How can a small helical protein hold on to a surface that mixes acidic side chains, aromatic patches and glycine-rich loops? Carboxylates need polar partners, rings need nonpolar cover, and glycines leave backbone exposed. That was the problem posed by this site on a Knr4/Smi1-like domain-containing protein from Bacillales. Every structure and binding effect described here was predicted by computation, and none was measured.

The target sequence: MSLEKLKTILPVPAKTFGAGDIFQWKEAEKELGSKFPSDYKEFISTYGAGGVGGFLWIYSPFTCDENLNFFIRSKEENDAYFTSKQEFPEDFPRSLFPEENGLLPFAGTDNGDVLNWITSNDPENWSILVYDGRSGVSYEYKCSLVEFLYGVFSGNITCHLFPDDLLDIELEYIV

The starting binder, a 74-residue minibinder: PSRRFRLQAAIGRIYRFVVPIEFLIRKFIERLEKGPMSPRERRLYKIAKRLLEIVEAIAKFLRSRLRRLRRRRR

Predicted structure:
């Protein structure tokens, strides 16, 4: 799925924050200890940090806003998952990045969902797990970030956790 | 970015922190309800039920604010 398909339903904002440059991406991957998926890098380089429909907030490594910084938010969310697992392991069964098949948070919603990659050796094969913090239920999507965004917001993929009214409006990336 | 954007992002972050706490309190209450409770466990149960009420109210407030902030952009 190309970013050009996503642009047909999600206009690029006039001004972006936290898009990054090639040197910043190299530093971010060094800090992560892994490459990011190429489509995530393209997405952030084009859109920056922001909110799809003002609902689904995509984190960037390059924003100064702690509420949307990838490294701050992903660590917070995985630390919370880890702590919960210590007390309720049956309810929190997943491994956490950089463990094999570990979760790596990259986005969150205004309904309390956390979107994660399910990581593996090849970032181009990372899939998505949407974790509902309200119920503890999760849903897996064997697709990339751009495929997920296009599929969900074009109506081709159903994510029951997202409000139906997001499909009834012209979509905007809020920055 | 606008003040409203930053406020929405901040409230969203707080909400995503509060919701798992609410979930965990419910799981703790469920664990205690499965069997007989010691006097100490009975005390913890009463505290947890009270805490759940407070956390539920906070979560409902934050969710309401987030929905209002999203709708006002239209």
């Amino acid at each position: 799925m190309s970013l050009e398909k996503l642009k047909t339903i999600l206009p690029v904002p006039a001004k972006t924050f936290g898009a990054g440059d090639i040197f910043q991406w190299k530093e971010a991957e060094k800090e992560l200890g892994s490459k990011f998926p190429s489509d995530y890098k393209e997405f952030i380089s084009t859109y920056g940090a922001g909110g799809v429909g003002g609902f689904l907030w995509i984190y960037s490594p390059f924003t100064c806003d702690e509420n949307l910084n990838f490294f701050i938010r992903s660590k917070e969310e995985n630390d919370a998952y880890f702590t919960s697992k210590q007390e309720f392991p049956e309810d929190f069964p997943r491994s956490l990045f950089p463990e094999e098949n570990g979760l790596l948070p990259f986005a969150g919603t205004d309904n309390g969902d956390v979107l994660n990659w399910i990581t593996s050796n090849d970032p181009e094969n990372w899939s998505i797990l949407v974790y509902d913090g309200r119920s503890g239920v999760s849903y897996e999507y064997k697709c990339s970030l751009v495929e997920f965004l296009y599929g969900v917001f074009s109506g081709n993929i159903t994510c029951h956790l997202f409000p139906d009214d997001l499909l009834d409006i012209e979509l905007e990336y809020i920055v | 970015p606008s003040r409203r954007f930053r406020l929405q992002a901040a409230i969203g972050r707080i909400y995503r922190f509060v919701v798992p706490i609410e979930f965990l309190i419910r799981k703790f209450i469920e664990r205690l309800e499965k069997g007989p409770m010691s006097p100490r466990e009975r005390r913890l149960y009463k505290i947890a039920k009270r805490l759940l009420e407070i956390v539920e109210a906070i979560a409902k407030f934050l969710r309401s604010r987030l929905r209002r902030l999203r709708r006002r952009r239209r």

The binder's first helix ran along the site, with its second helix adding contacts near the end of the chain. All mutations were in the binder, and each design was compared with the baseline, the best design up to that point.

We began with Arg73His. This second-helix arginine hydrogen-bonded to the backbone of target Gly53 and lay against Ile174. Computed binding hardly moved. Histidine kept the Ile174 contact without the hydrogen bond, suggesting that the bond contributed little.

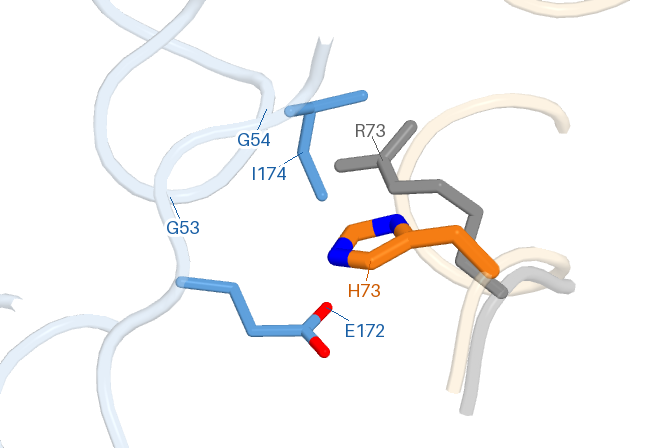
Arg73His near target Gly53 and Ile174, with the old side chain gray, the new one orange and target residues blue. Throughout, dashed lines are the polar contacts of just the one model drawn; some don't hold up in repeat predictions, and the text doesn't count them.

Arg16Val changed a first-helix residue that formed a salt bridge with target Glu77, hydrogen-bonded to the Thr109 backbone and touched Gly108 and Gly112, while lying close to the target's own Arg73. Computed binding went down. Valine touched Glu77 and Gly112 but could make neither polar interaction, which probably outweighed any relief from charge repulsion. Farther away, binder Arg70 lost its salt bridge to target Asp165.

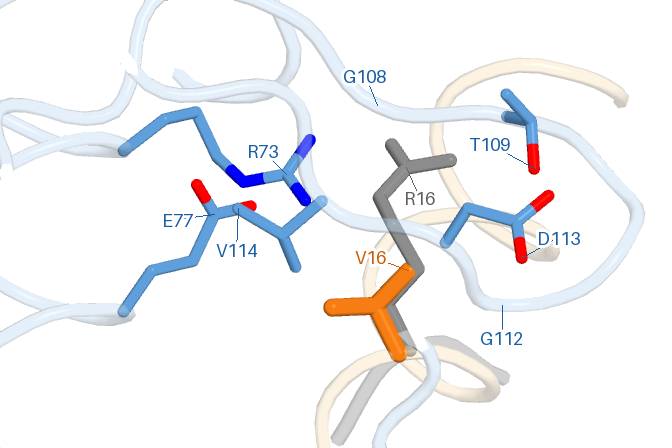
Arg16Val with target Arg73, Glu77, Thr109 and Gly112.

Arg73Thr returned to the binder arginine that reached target Gly53 and Ile174. The design came out level with the baseline in computed binding. Threonine gave up both contacts and only grazed Glu172, so neither seemed essential.

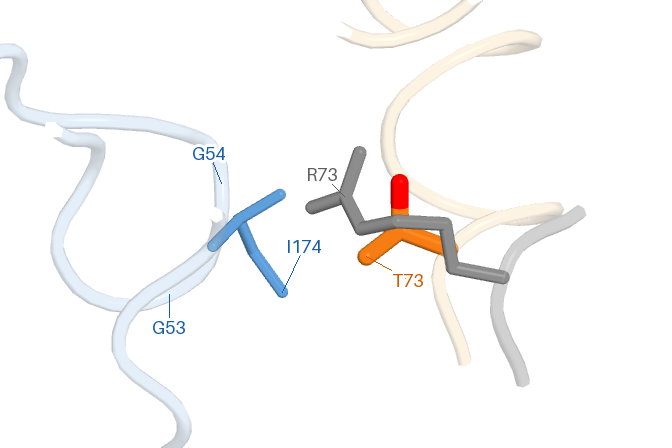
Arg73Thr beside target Gly53, Gly54 and Ile174.

Phe5Leu+Gln8Glu altered the start of the first helix. Phe5 nestled among target Gly50, Trp57, Leu68, Ile174 and Val175, while Gln8 rested on Trp57 and hydrogen-bonded to Asp110 and the Gly54 backbone. Computed binding fell sharply. The binder shifted, leaving leucine just brushing target Asp65 and Asn67, and glutamate against Asn67. Removing a ring from a hydrophobic patch and placing an acid near Asp110 were both plausible causes, which this design could not separate.

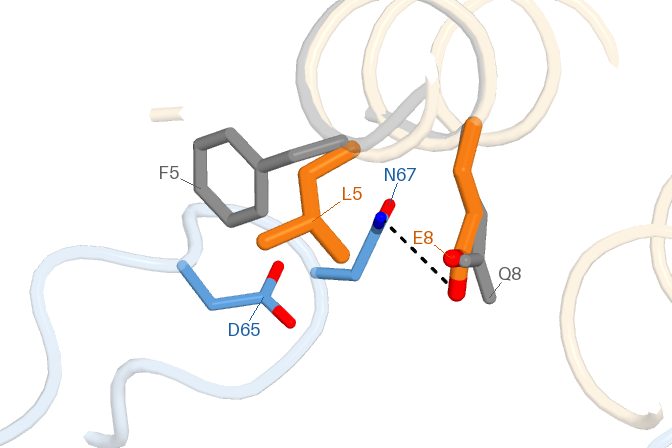
Phe5Leu+Gln8Glu near target Asp65 and Asn67, with the old binder laid onto the new pose.

Farther along that helix, Leu24Ile replaced a side chain that sat against target Ser84, Phe88 and Phe92. There was no real change in computed binding. Isoleucine met the same three residues, and the aromatic patch apparently accepted either shape.

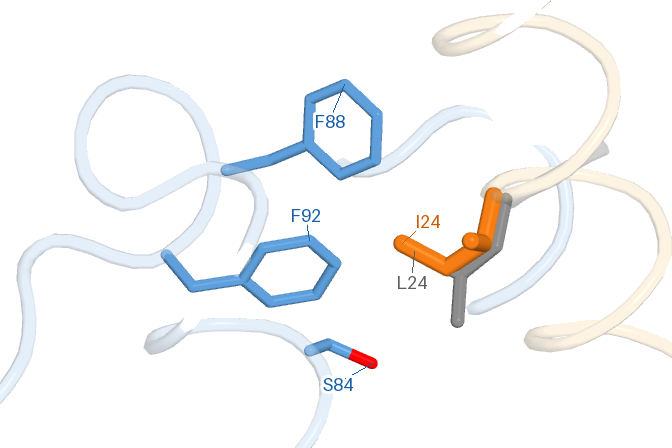
Leu24Ile against target Ser84, Phe88 and Phe92.

Arg13Glu reversed a charge on the first helix. The arginine formed a salt bridge with target Glu76, hydrogen-bonded to Asn67 and touched Glu66 and the like-charged Arg73. Down went computed binding. The pose shifted, and glutamate made only glancing contact with Asn67. The two target glutamates likely made this an uncomfortable place for another acid, despite the nearby arginine.

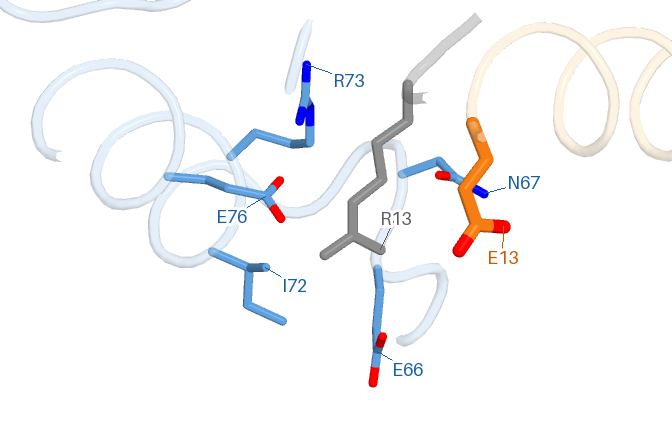
Arg13Glu among target Glu66, Asn67, Arg73 and Glu76.

Gln8His changed, on its own, the glutamine that lay on target Trp57 and hydrogen-bonded to Gly54 and Asp110. Computed binding went up, and this became the baseline. Histidine preserved all three interactions and added packing against Gly54. A flat, fairly rigid ring may have fitted more snugly while still supplying hydrogen bonds, although the change in contacts was small.

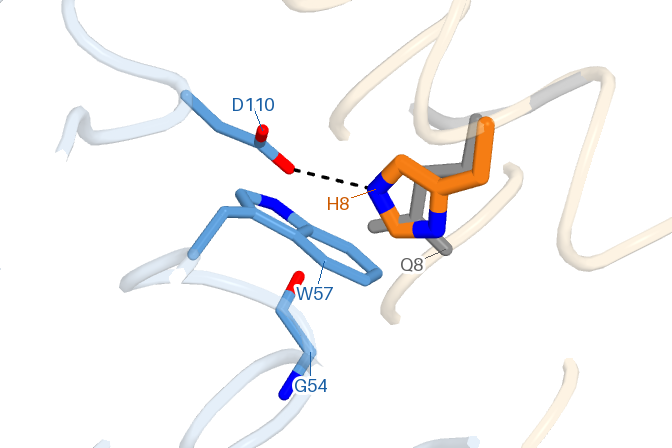
Gln8His with target Gly54, Trp57 and Asp110.

Gly12Ser+Tyr15Asp involved neighboring turns of the first helix. Gly12 skimmed target Asp110, and Tyr15 covered Asp110, Asn111 and Gly112. The pair lowered computed binding. In a shifted pose, serine grazed target Arg73, and aspartate left the tyrosine's contacts for a salt bridge with Arg134. Lost ring coverage or crowding where the glycine had been could each have been responsible.

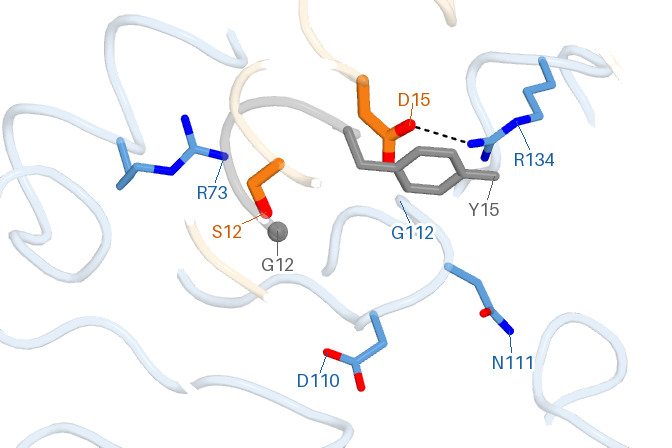
Gly12Ser+Tyr15Asp with target Arg73, Asp110, Asn111, Gly112 and Arg134.

Phe23Arg+Arg70Lys made one mutation in each helix. Phe23 rested on target Phe92, Ser135 and Gly136, while Arg70 lay over Gly54 and Phe55 and paired with Asp165. Computed binding dropped steeply. The new arginine still touched Phe92 and hydrogen-bonded to Ser84 and the Gly133 backbone, but lysine made no salt bridge and scarcely reached Gly53, Gly54 and Phe55. Binder Leu24 also lost contact with target Phe92. The new hydrogen bonds apparently could not offset these losses, though neither mutation could be singled out.

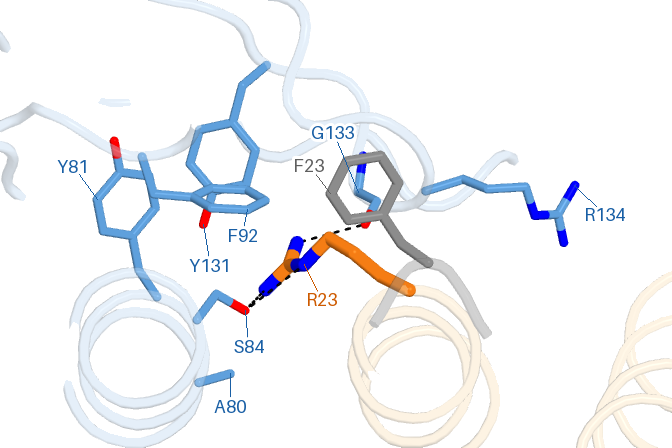
Phe23Arg with target Ser84, Phe92, Gly133 and Arg134.

Phe28Ser removed a first-helix ring that only brushed target Phe88. Computed binding held steady. Serine was just as lightly engaged, as would suit a position at the rim of the interface.

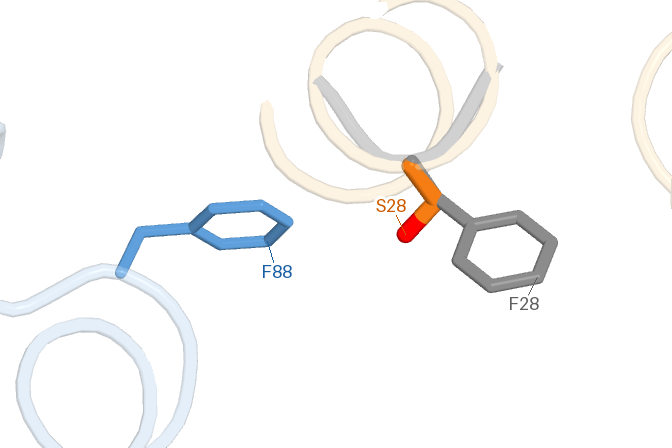
Phe28Ser beside target Phe88.

In Ala9Thr+Arg73Trp, the first-helix alanine had touched target Leu68, and the binder's Arg73 by then touched only Ile174. Computed binding rose, so both mutations joined His8 in the baseline. Threonine packed against target Trp57, Asn67 and Leu68 and hydrogen-bonded to Asp65 and Asn67. Tryptophan simply kept the Ile174 contact, and binder His8 lost its bond to the Gly54 backbone. Threonine's methyl and hydroxyl groups offered an attractive explanation at this partly polar spot, but neither mutation was tried alone.

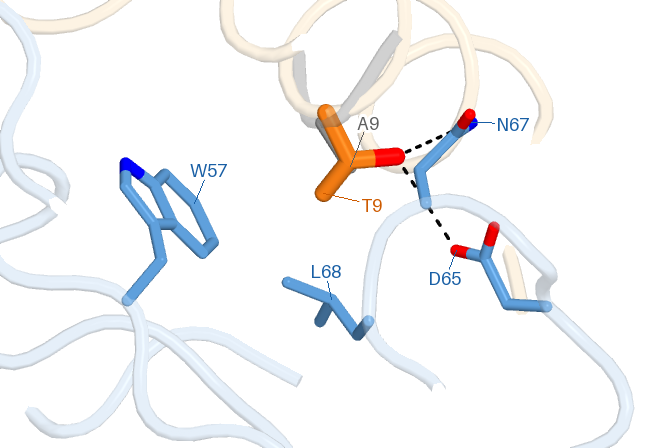
Ala9Thr with target Trp57, Asp65, Asn67 and Leu68.

Phe23Leu+Lys27Glu changed the ring lying on target Phe92, Ser135 and Gly136, together with a lysine that touched Phe88 and formed a salt bridge with Asp91. The result was a large fall in computed binding. No reliable pose emerged, so new contacts could not be read. Less aromatic coverage and an acid facing Asp91 may both have contributed.

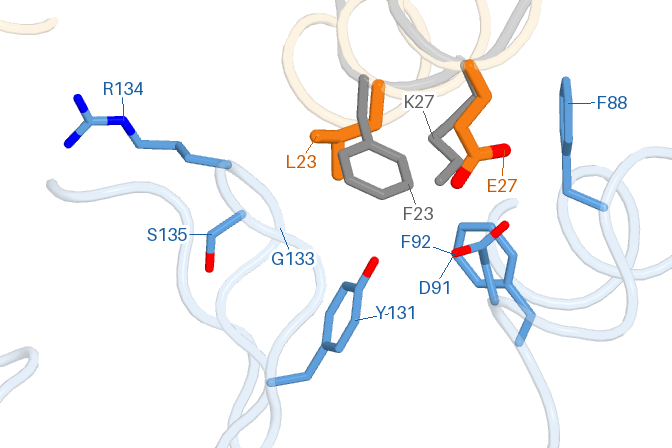
Phe23Leu+Lys27Glu laid onto the earlier design's pose, near target Phe88, Asp91, Phe92 and Ser135.

Arg13Thr+Arg70Ile replaced two arginines. In this baseline, binder Arg13 formed salt bridges with both target Glu66 and Glu76 and hydrogen-bonded to Asn67, while binder Arg70 still covered Gly54 and Phe55 and paired with Asp165. Computed binding went far down, and the binder could not be placed with confidence. Shorter, neutral side chains could not have maintained those salt bridges, a likely reason for the combined loss.

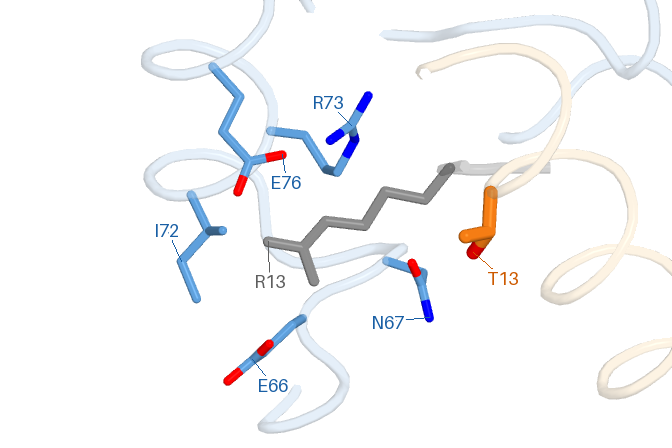
Arg13Thr among target Glu66, Asn67, Arg73 and Glu76.

Arg70Phe changed only the second of those arginines, the partner of target Gly54, Phe55 and Asp165. Computed binding declined. The ring packed more widely, against Gly53, Gly54, Phe55, Leu166 and Ile169, but had no charge to offer Asp165. The salt bridge seemed to be worth more than the added nonpolar contact.

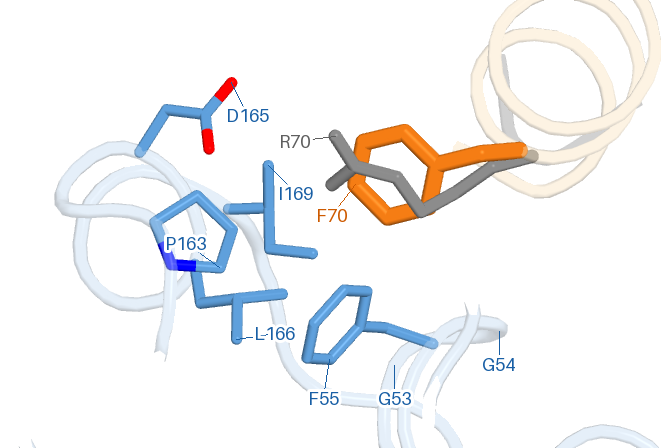
Arg70Phe with target Gly53, Gly54, Phe55, Asp165, Leu166 and Ile169.

Arg16Tyr+Lys27Asp changed two basic residues on the first helix. Arg16, no longer paired with target Glu77, still touched Gly108 and Gly112 and hydrogen-bonded to the Thr109 backbone. Lys27 lay against target Phe88 and paired with Asp91. Computed binding was much lower, and no trustworthy pose was found. Tyrosine may have fitted the arginine's place poorly, and aspartate may have been repelled by Asp91, but their shares remained unknown.

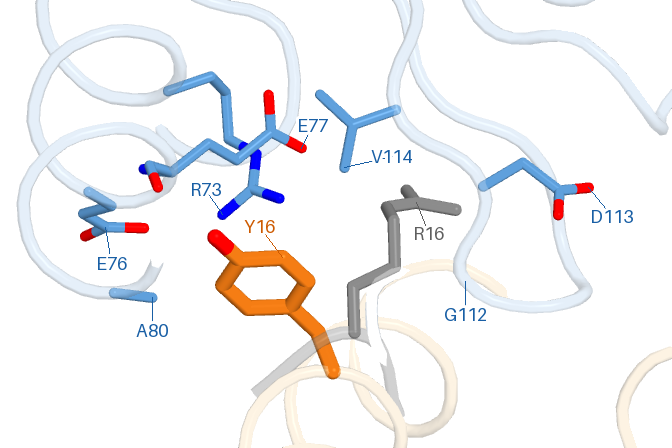
Arg16Tyr with target Arg73, Glu76, Glu77 and Gly112.

The best design overall was therefore Gln8His+Ala9Thr+Arg73Trp, with a confidently modelled interface and computed binding far above that of the start.

Its sequence: PSRRFRLHTAIGRIYRFVVPIEFLIRKFIERLEKGPMSPRERRLYKIAKRLLEIVEAIAKFLRSRLRRLRRRWR

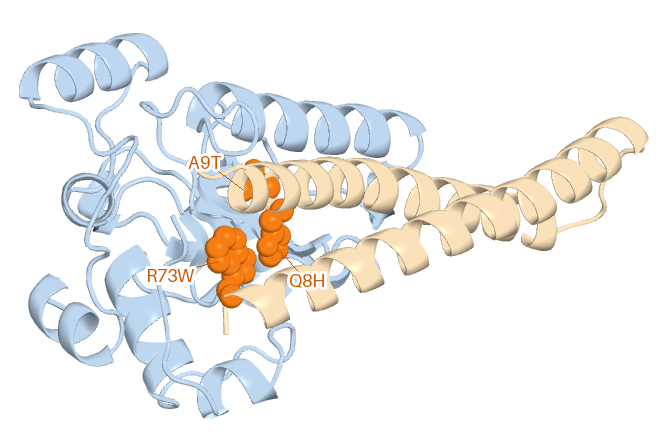
The final complex, with the target pale blue, the binder pale orange and the side chains that differ from the start as orange spheres.

So what did this target want from a binder? The predictions favored a long first helix with matched chemistry along its length. Near target Trp57, they favored histidine at binder position 8, able both to pack and to hydrogen-bond, and threonine at 9, with the caveat that it arrived together with Trp73. They also favored keeping binder Phe5, Tyr15 and Phe23 over their respective patches, with Gly12 alongside, although these were only changed in pairs. Either leucine or isoleucine served at 24.

The clearest charge preferences were for binder Arg13 beside target Glu66 and Glu76, binder Arg16 reaching the Thr109 backbone, and binder Arg70 paired with Asp165, since a single replacement of each lowered computed binding. Binder Lys27 opposite target Asp91 appeared useful too, on evidence from double mutations alone. Binder positions 28 and 73 tolerated smaller side chains. Above all, the predictions argued against placing acids opposite the target's carboxylates, giving up well-seated aromatic rings, or trading an engaged arginine for nonpolar packing alone.